# Nanobody designs against COX assembly mitochondrial protein

The target is COX assembly mitochondrial protein from Protostomia.

Target sequence: MTESANTSKYADTTKGPLGLGDPNDTSLRKVELNVKIPQKMRDKARTEKCVELVKAFEECVRNNKFLFFMNCRAENKLMQECQGKWWNDEEFRKECTKEYLEERAEYRRTGITVIPNKLHR

Starting nanobody, numbered sequentially: QVQLVESGGGMVQPGGSLRLSCAASGFTISDSSMSWVRRAPGKGPEWVSYINPKGDLKIYADSVKGRFTISRDNAKNTLYLQMNSLKPEDTALYYCARDDLDDDDGKIYWGQGTQVTVSS

Structure prediction before any mutation:
């Protein structure tokens, strides 16, 4: 199925209930594929999938002060391996894409962007 | 030749702000974790802040958390430290450092430092 024939207009802000786009549209723009979804993947891996390993590295750095570069290599490696695993996981990418589309649909219905408790960008 | 050059230091009153810069040459910082380290007169080095290569993990020493912000601009090959609400105990020579946690050769590269003096 080629999505290039889908005539959804990116600049047409009159579509959808608030003119913000069709909430039911599932097509993705280049910036969404190449920037926003990858950002979501990195954020979820850090805050949800690898949270305990990230916390362990952060605590190691704070406890070792100047010496963290010698003393926290194992914690860094475990954290990086976990994040790399999820970065390369195709089902995780699909999950993040689905969540992104759900958030975009909610924005298109309500005009409200959920403000994250932490910086995602 | 790998080089790190810090700038932006100076004299400020308590409560003031400064923004330090660290220009890197001879390597691309986008692949490296980076840190700020400071050395007060008569004291050993004190780690201040860490930032990972992507810039989405930032860690601060308790003494500066909430007042200092580390950031990077990988396109400009430059590291920054925004320092707000400065206190006399922040007086130090500030260095940026490349933290080679990825175990190439374990070397840490330092700049010459930039002096920050906080006094009334």
């Amino acid at each position: 199925m080629t999505e290039s024939a889908n005539t959804s207009k990116y600049a047409d802000t009159t579509k959808g209930p608030l003119g913000l786009g069709d909430p039911n549209d599932t097509s993705l723009r280049k910036v969404e594929l190449n920037v926003k979804i990858p950002q979501k993947m990195r954020d979820k891996a850090r805050t949800e999938k690898c949270v305990e390993l990230v916390k362990a590295f952060e605590e190691c750095v704070r406890n070792n002060k100047f010496l963290f570069f010698m003393n926290c290599r194992a914690e860094n490696k475990l954290m990086q391996e976990c994040q790399g695993k999820w970065w390369n996981d195709e089902e995780f990418r699909k999950e993040c894409t689905k969540e992104y589309l759900e958030e975009r649909a909610e924005y298109r219905r309500t005009g409200i962007t959920v403000i994250p408790n932490k910086l995602h960008r | 030749q790998v080089q790190l050059v810090e700038s932006g230091g100076g004299m400020v009153q308590p409560g003031g702000s400064l923004r330090l810069s660290c220009a890197a040459s001879g390597f691309t910082i986008s692949d490296s974790s980076m840190s700020w380290v400071r050395r007060a007169p008569g004291k050993g080095p004190e780690w201040v802040s860490y930032i990972n290569p992507k810039g989405d993990l930032k860690i601060y020493a308790d003494s500066v958390k909430g007042r200092f912000t580390i950031s990077r601009d990988n396109a400009k090959n430059t590291l920054y430290l925004q320092m707000n609400s400065l206190k006399p105990e922040d007086t130090a020579l500030y260095y940026c450092a490349r933290d080679d946690l990825d175990d190439d050769d374990g070397k840490i590269y330092w700049g010459q430092g930039t002096q920050v003096t906080v006094s009334s």

All structures and binding outcomes here are a model's predictions, and none is an experimental measurement.

## CDR2 and CDR3 at the target's helices

The first design changes aspartate 56 to glutamine in CDR2 and leucine 101 to alanine in CDR3. It ranks far below the starting nanobody, which remains the current lead. Originally, Asp56 forms a salt bridge with target Arg42, and Leu101 lies against target Phe57, Phe68, Phe69 and Asn76. The model cannot place the variant reliably; losing either the charge or the hydrophobic bulk could be responsible.

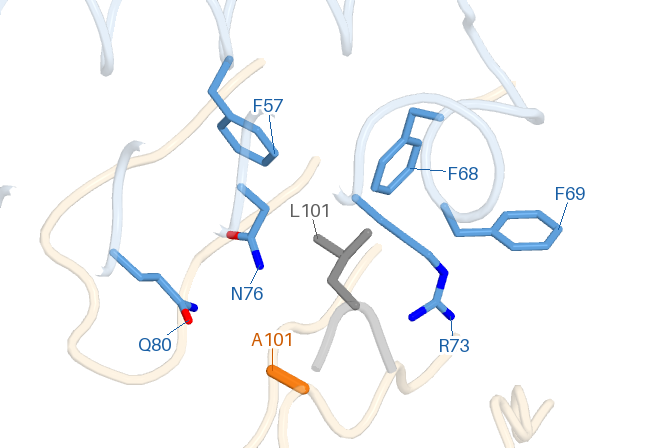
Leucine 101 to alanine, overlaid on the earlier pose near target Phe57, Phe68 and Phe69, with the old side chain gray, the new one orange and target residues blue. In every panel, a dashed line is a polar contact in that particular model; the description keeps to bonds found in a majority of the models.

Changing lysine 58 to arginine in CDR2 and glycine 106 to proline in CDR3 is expected to enhance affinity, and both mutations are kept. Arg58 reaches target Arg121, where lysine had no consistent partner, and Pro106 rests against target Arg73, which glycine only grazed. Proline may also stiffen the loop, though the two contributions cannot be separated.

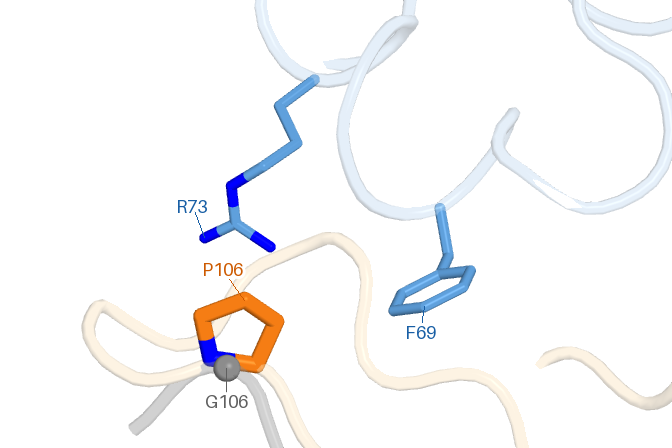
Glycine 106 to proline, beside target Phe69 and Arg73.

The next design takes leucine 57 to tryptophan and arginine 58 to tryptophan, both in CDR2. By the model, it is much less likely to bind. In the lead, Leu57 fits among target Phe57, Glu58 and Met79. The variant has no dependable pose, perhaps because two adjacent indole rings crowd this surface.

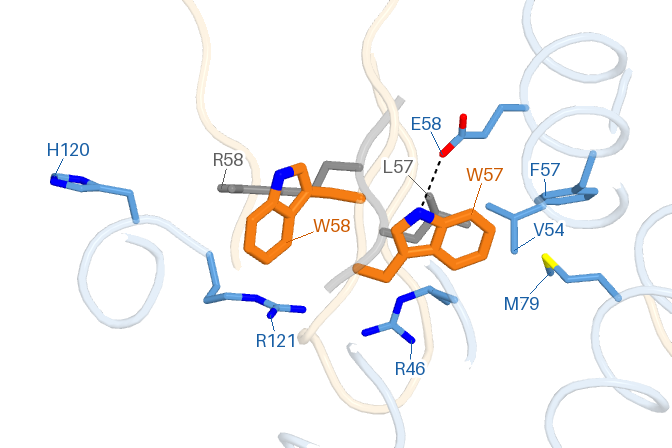
Leucine 57 and arginine 58 to tryptophan, with target Phe57, Glu58, Met79 and Arg121.

Also in CDR2, lysine 54 to threonine with leucine 57 to proline is predicted to destabilize the complex severely. Thr54 only brushes target Arg42, and Pro57 loses target Phe57. Binder Asn52 gains a hydrogen bond to target Gln80, but Asp56 loses its backbone bond to target Arg46 and Leu101 also leaves Phe57. Proline may be distorting the loop.

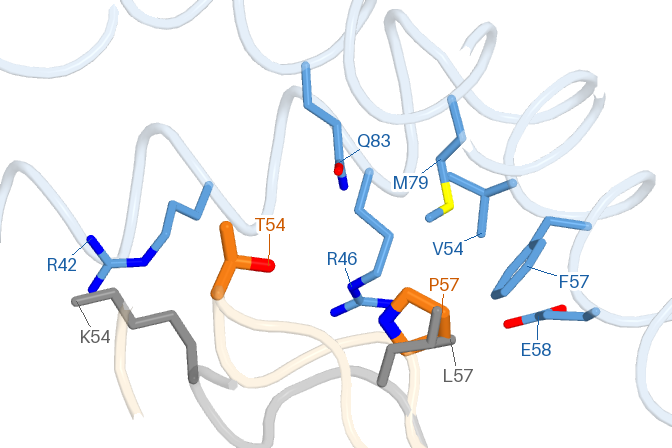
Leucine 57 to proline and lysine 54 to threonine, with target Arg42, Val54, Phe57 and Met79.

Mutating aspartate 56 to tryptophan and isoleucine 59 to arginine is expected to give a far weaker binder. Ile59, in CDR2, normally covers target Phe57, Glu58, Val61 and Arg62. No trustworthy pose emerges, but the pair removes the acid facing target Arg42 and puts a charge on a partly hydrophobic patch, both plausible costs.

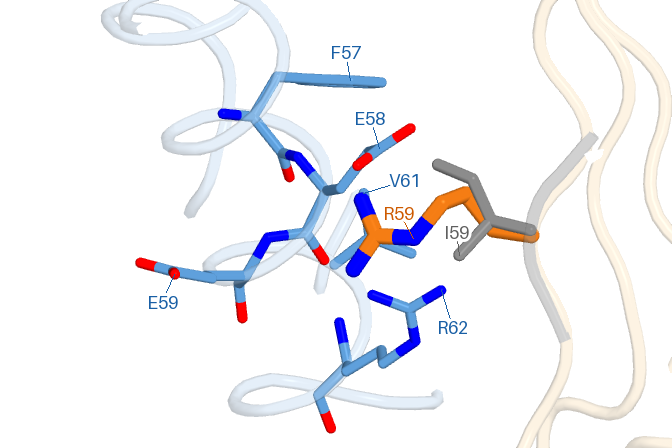
Isoleucine 59 to arginine, superimposed on the earlier pose beside target Phe57, Glu58, Val61 and Arg62.

With leucine 57 to aspartate and leucine 101 to tyrosine, the design ranks far lower. Both leucines touch target Phe57 in the lead, and the variant's placement is uncertain. Aspartate would bring a negative charge near target Glu58, while tyrosine would add a hydroxyl to an aromatic cluster. Either could be unfavorable.

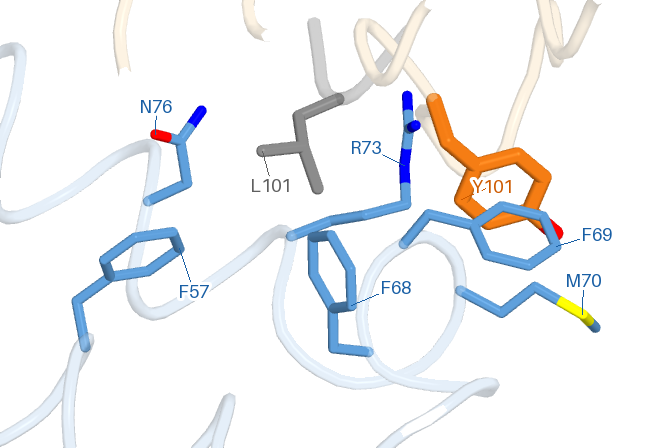
Leucine 101 to tyrosine, overlaid on the earlier pose among target Phe57, Phe68, Phe69 and Asn76.

Lysine 54 to aspartate with leucine 101 to methionine leaves predicted affinity about the same, and the lead stands. Asp54 replaces a like-charge pairing with a salt bridge to target Arg42. Met101 keeps leucine's contacts and adds packing against target Arg73, while binder Asp100 loses its backbone hydrogen bond to that residue. Gains and losses may cancel.

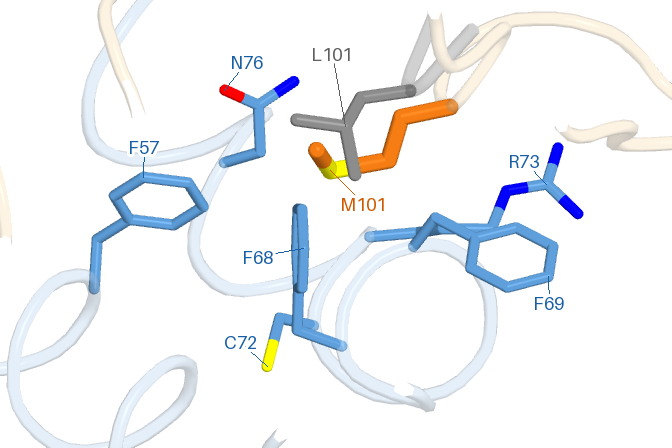
Leucine 101 to methionine, with target Phe57, Phe68, Phe69 and Arg73.

## CDR2 from target Arg42 to the C-terminus

Arginine 58 to leucine, paired with isoleucine 59 to leucine, is expected to reduce affinity sharply. Leu58 only skims the target's tail, and Leu59 picks up target Arg121 but gives up Phe57 and Arg62. The binder's Asp56 salt bridge also disappears. Since leucine and isoleucine are isomers, shape may matter at position 59 beyond hydrophobicity.

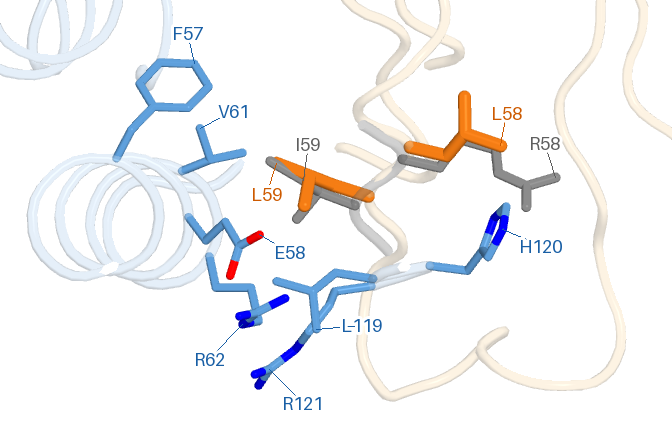
Isoleucine 59 and arginine 58 to leucine, with target Phe57, Val61, Leu119 and Arg121.

A design combining aspartate 56 to glutamine with aspartate 102 to histidine in CDR3 ranks much lower. Gln56 trades the salt bridge for hydrogen bonds to target Arg42, Asp43 and the Gln39 backbone. His102 keeps a hydrogen bond to target Asn76 and adds contact with Gln80. These contacts do not readily explain the drop, although removing two acids may weaken attraction to an arginine-rich site.

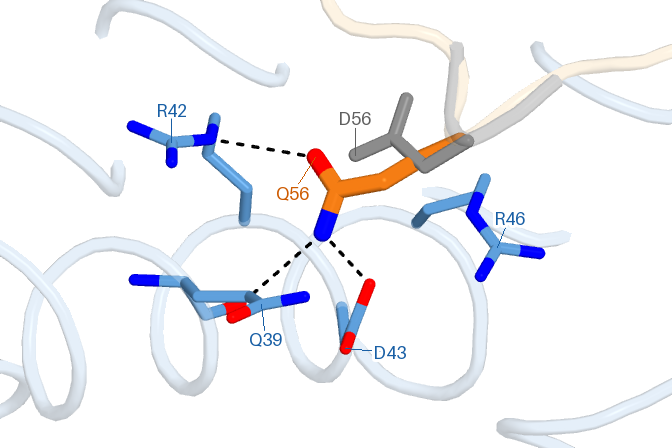
Aspartate 56 to glutamine, with target Gln39, Arg42, Asp43 and Arg46.

Changing arginine 58 to glutamate and proline 106 to glutamine is predicted to destabilize the complex greatly. Packing against target Arg121 and Arg73, respectively, dwindles to a light touch. Glutamate might seem a natural partner for Arg121, yet no salt bridge forms.

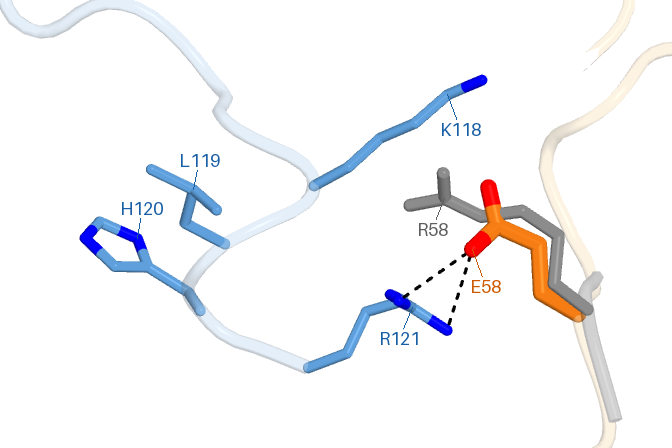
Arginine 58 to glutamate, near target Lys118, Leu119, His120 and Arg121.

Isoleucine 59 to valine with proline 106 to tryptophan makes binding far less likely, by the model. Valine offers less surface to target Phe57 and Val61, and tryptophan replaces the compact ring beside target Arg73 with a bulky one. Without a reliable pose, both explanations remain conjecture.

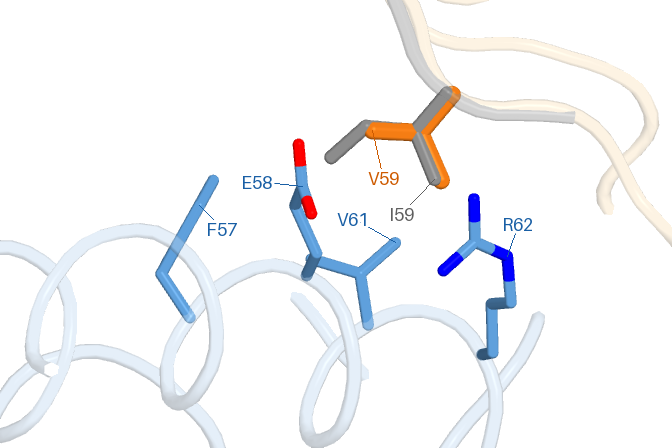
Isoleucine 59 to valine, set on the earlier pose beside target Phe57, Glu58, Val61 and Arg62.

Pairing arginine 58 to tyrosine with isoleucine 59 to valine is expected to yield a much weaker binder. The lead uses these positions to touch target Arg121 and the helix around Val61, and the variant finds no convincing arrangement. Valine is common to this design and the previous one, which casts suspicion on it without isolating it.

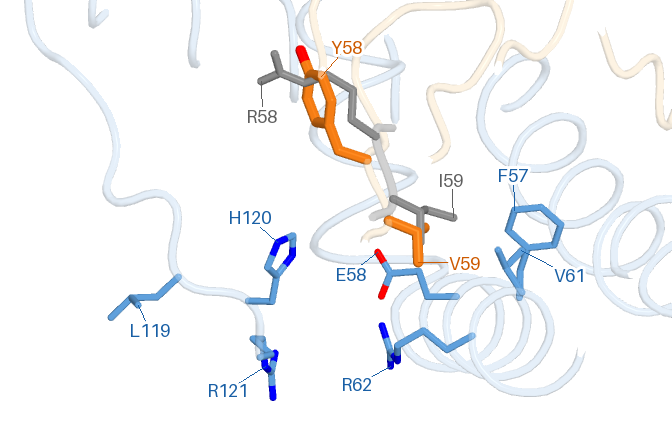
Isoleucine 59 to valine and arginine 58 to tyrosine, with target Phe57, Val61 and Arg121.

The design carrying leucine 57 to phenylalanine and proline 106 to glutamine ranks far below the current lead. The new phenylalanine retains leucine's partners and adds target Arg46 and Val54, while Gln106 still meets target Arg73. Binder Asp99 shifts from target Phe68 to Phe69. The contacts leave the result unexplained; lost proline rigidity is one possibility.

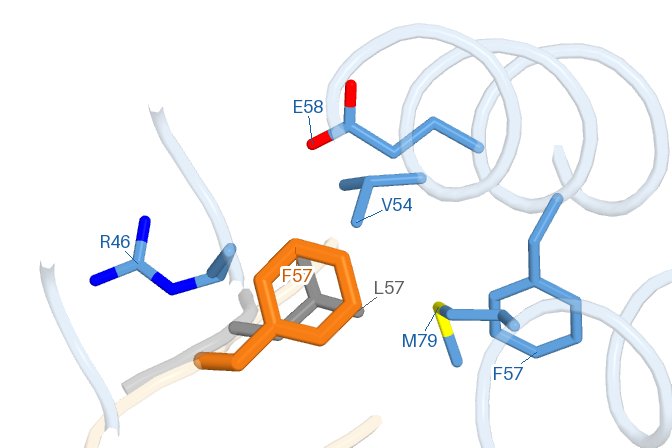
Leucine 57 to phenylalanine, among target Arg46, Val54, Phe57, Glu58 and Met79.

Leucine 57 to aspartate with arginine 58 to lysine is expected to reduce affinity greatly. The model cannot settle on a pose. Lysine was compatible with the starting complex, so the likelier cause is aspartate, which would face target Phe57, Met79 and the like-charged Glu58 in place of a hydrophobic side chain.

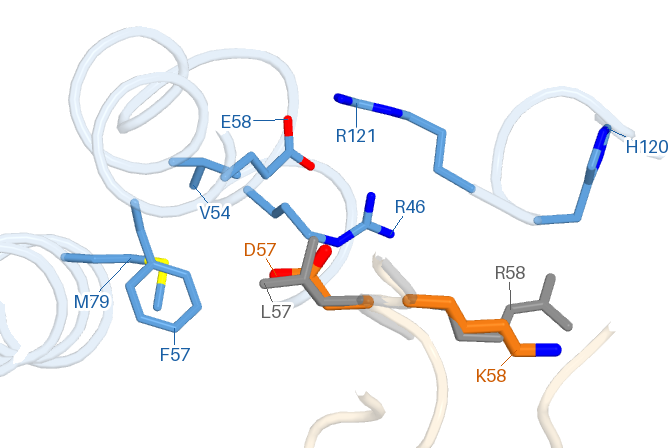
Leucine 57 to aspartate and arginine 58 to lysine, overlaid on the earlier pose near target Phe57, Glu58, Met79 and Arg121.

## CDR3 at the aromatic patch, and the Arg42 edge

Within CDR3, leucine 101 to methionine and isoleucine 108 to methionine are predicted to stabilize the complex, and this design becomes the current lead. Met101 again adds packing against target Arg73 as Asp100 loses its bond there. Met108 reaches target Phe66, Phe68 and Phe69, where isoleucine met only Phe69. Flexible methionine suits aromatic surfaces, and the earlier neutral result with Met101 points toward position 108, though neither mutation is tested alone.

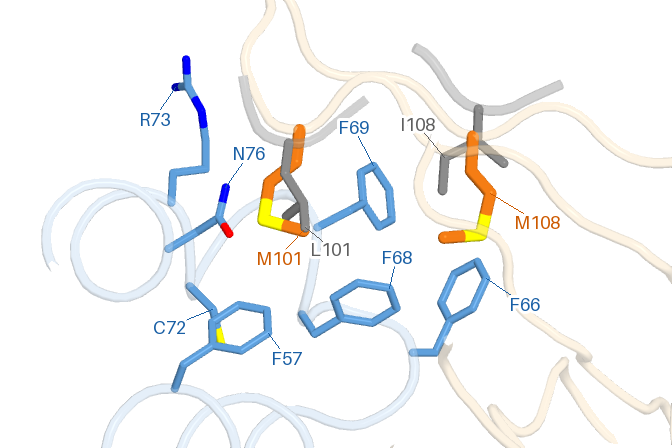
Leucine 101 and isoleucine 108 to methionine, with target Phe57, Phe66, Phe68, Phe69 and Arg73.

Aspartate 56 to glutamate, together with lysine 107 to leucine in CDR3, ranks much lower. In the lead, Lys107 only grazes target Phe69, whereas Asp56 pairs with target Arg42 close to Asp43. The variant cannot be placed with confidence. A longer acid may fit poorly there, but an effect of Leu107 cannot be excluded.

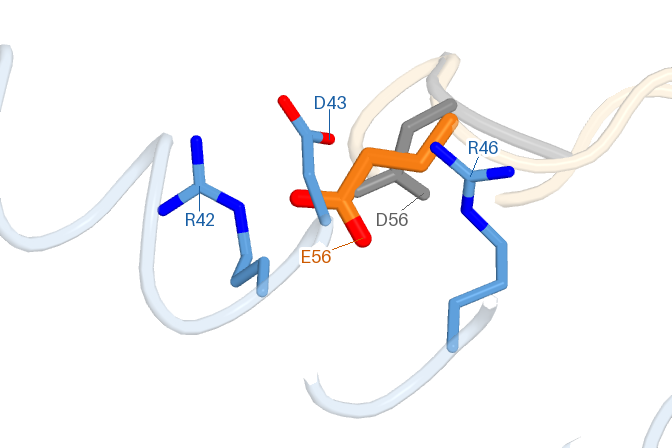
Aspartate 56 to glutamate, superimposed on the earlier pose with target Arg42, Asp43 and Arg46.

Changing aspartate 99 to valine and aspartate 103 to serine, both in CDR3, is expected to make a stronger binder, and both mutations join the lead. Val99 keeps contact with target Phe68 but not Phe69, and Ser103 preserves the backbone hydrogen bond to target Arg73. Met101 now also meets target Cys72, and Pro106 gains target Phe69 and Met70. Shedding charge may let the loop settle closer to this hydrophobic surface.

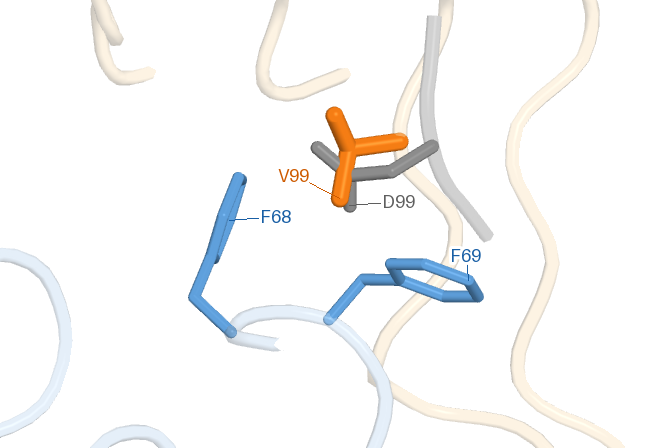
Aspartate 99 to valine, beside target Phe68 and Phe69.

With lysine 54 to alanine and methionine 101 to tryptophan, the design ranks about level with the lead, and neither mutation is kept. Ala54 removes the like charge near target Arg42, along with most of that contact. Trp101 touches the same residues as methionine but loses the backbone hydrogen bond to target Arg73, while binder Ser35 gains contact with target Phe68. Position 101 appears to have room for a large ring.

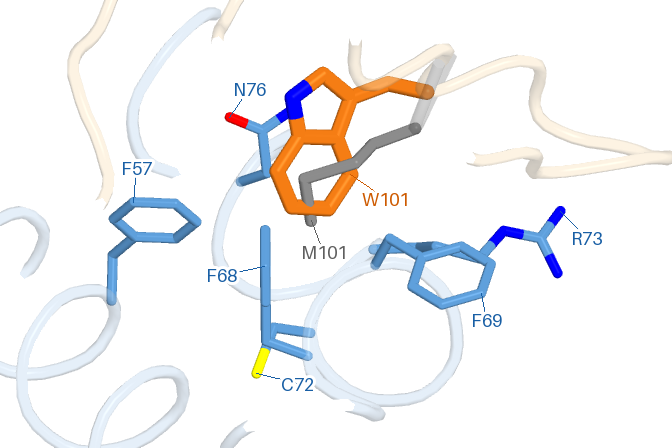
Methionine 101 to tryptophan, among target Phe57, Phe68, Phe69, Cys72 and Arg73.

## The whole interface

The best design carries lysine 58 to arginine, aspartate 99 to valine, leucine 101 to methionine, aspartate 103 to serine, glycine 106 to proline and isoleucine 108 to methionine. It ranks far above the start, and its interface is predicted with confidence.

Final sequence: QVQLVESGGGMVQPGGSLRLSCAASGFTISDSSMSWVRRAPGKGPEWVSYINPKGDLRIYADSVKGRFTISRDNAKNTLYLQMNSLKPEDTALYYCARVDMDSDDPKMYWGQGTQVTVSS

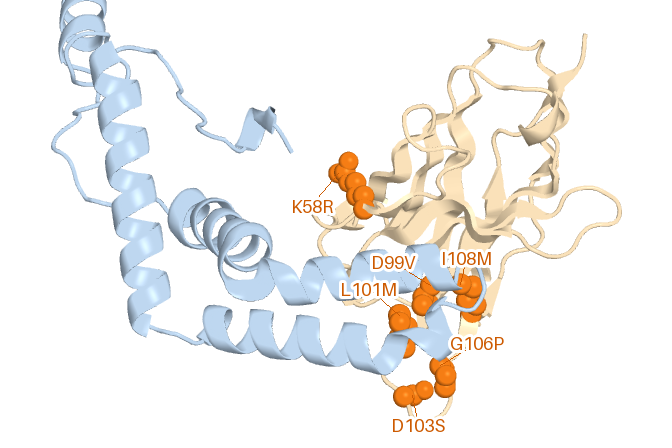
The final complex, with the target pale blue, the binder pale orange and side chains that differ from the start as orange spheres.

The predictions favor hydrophobic coverage of target Phe57, Phe66, Phe68 and Phe69. Binder Val37, Pro45, Trp47 and Trp110 in the framework surround Phe66, and Tyr50 in CDR2 meets Phe57 and Phe68, though no design varies these five. In CDR3, the favored combination is nonpolar side chains at 99, 101 and 108, proline at 106, and a small neutral residue at 103, whose backbone bonds to target Arg73.

In CDR2, the predictions favor a short acid at 56 facing target Arg42, leucine at 57 and isoleucine at 59 against target Phe57, and arginine at 58 toward the target's tail. Binder position 54 appears more tolerant. Because mutations come in pairs, individual preferences are inferences, but every design that alters 56, 57 or 59, or replaces Arg58 or Pro106, ranks far lower. By the model, even conservative substitutions at those positions are best avoided.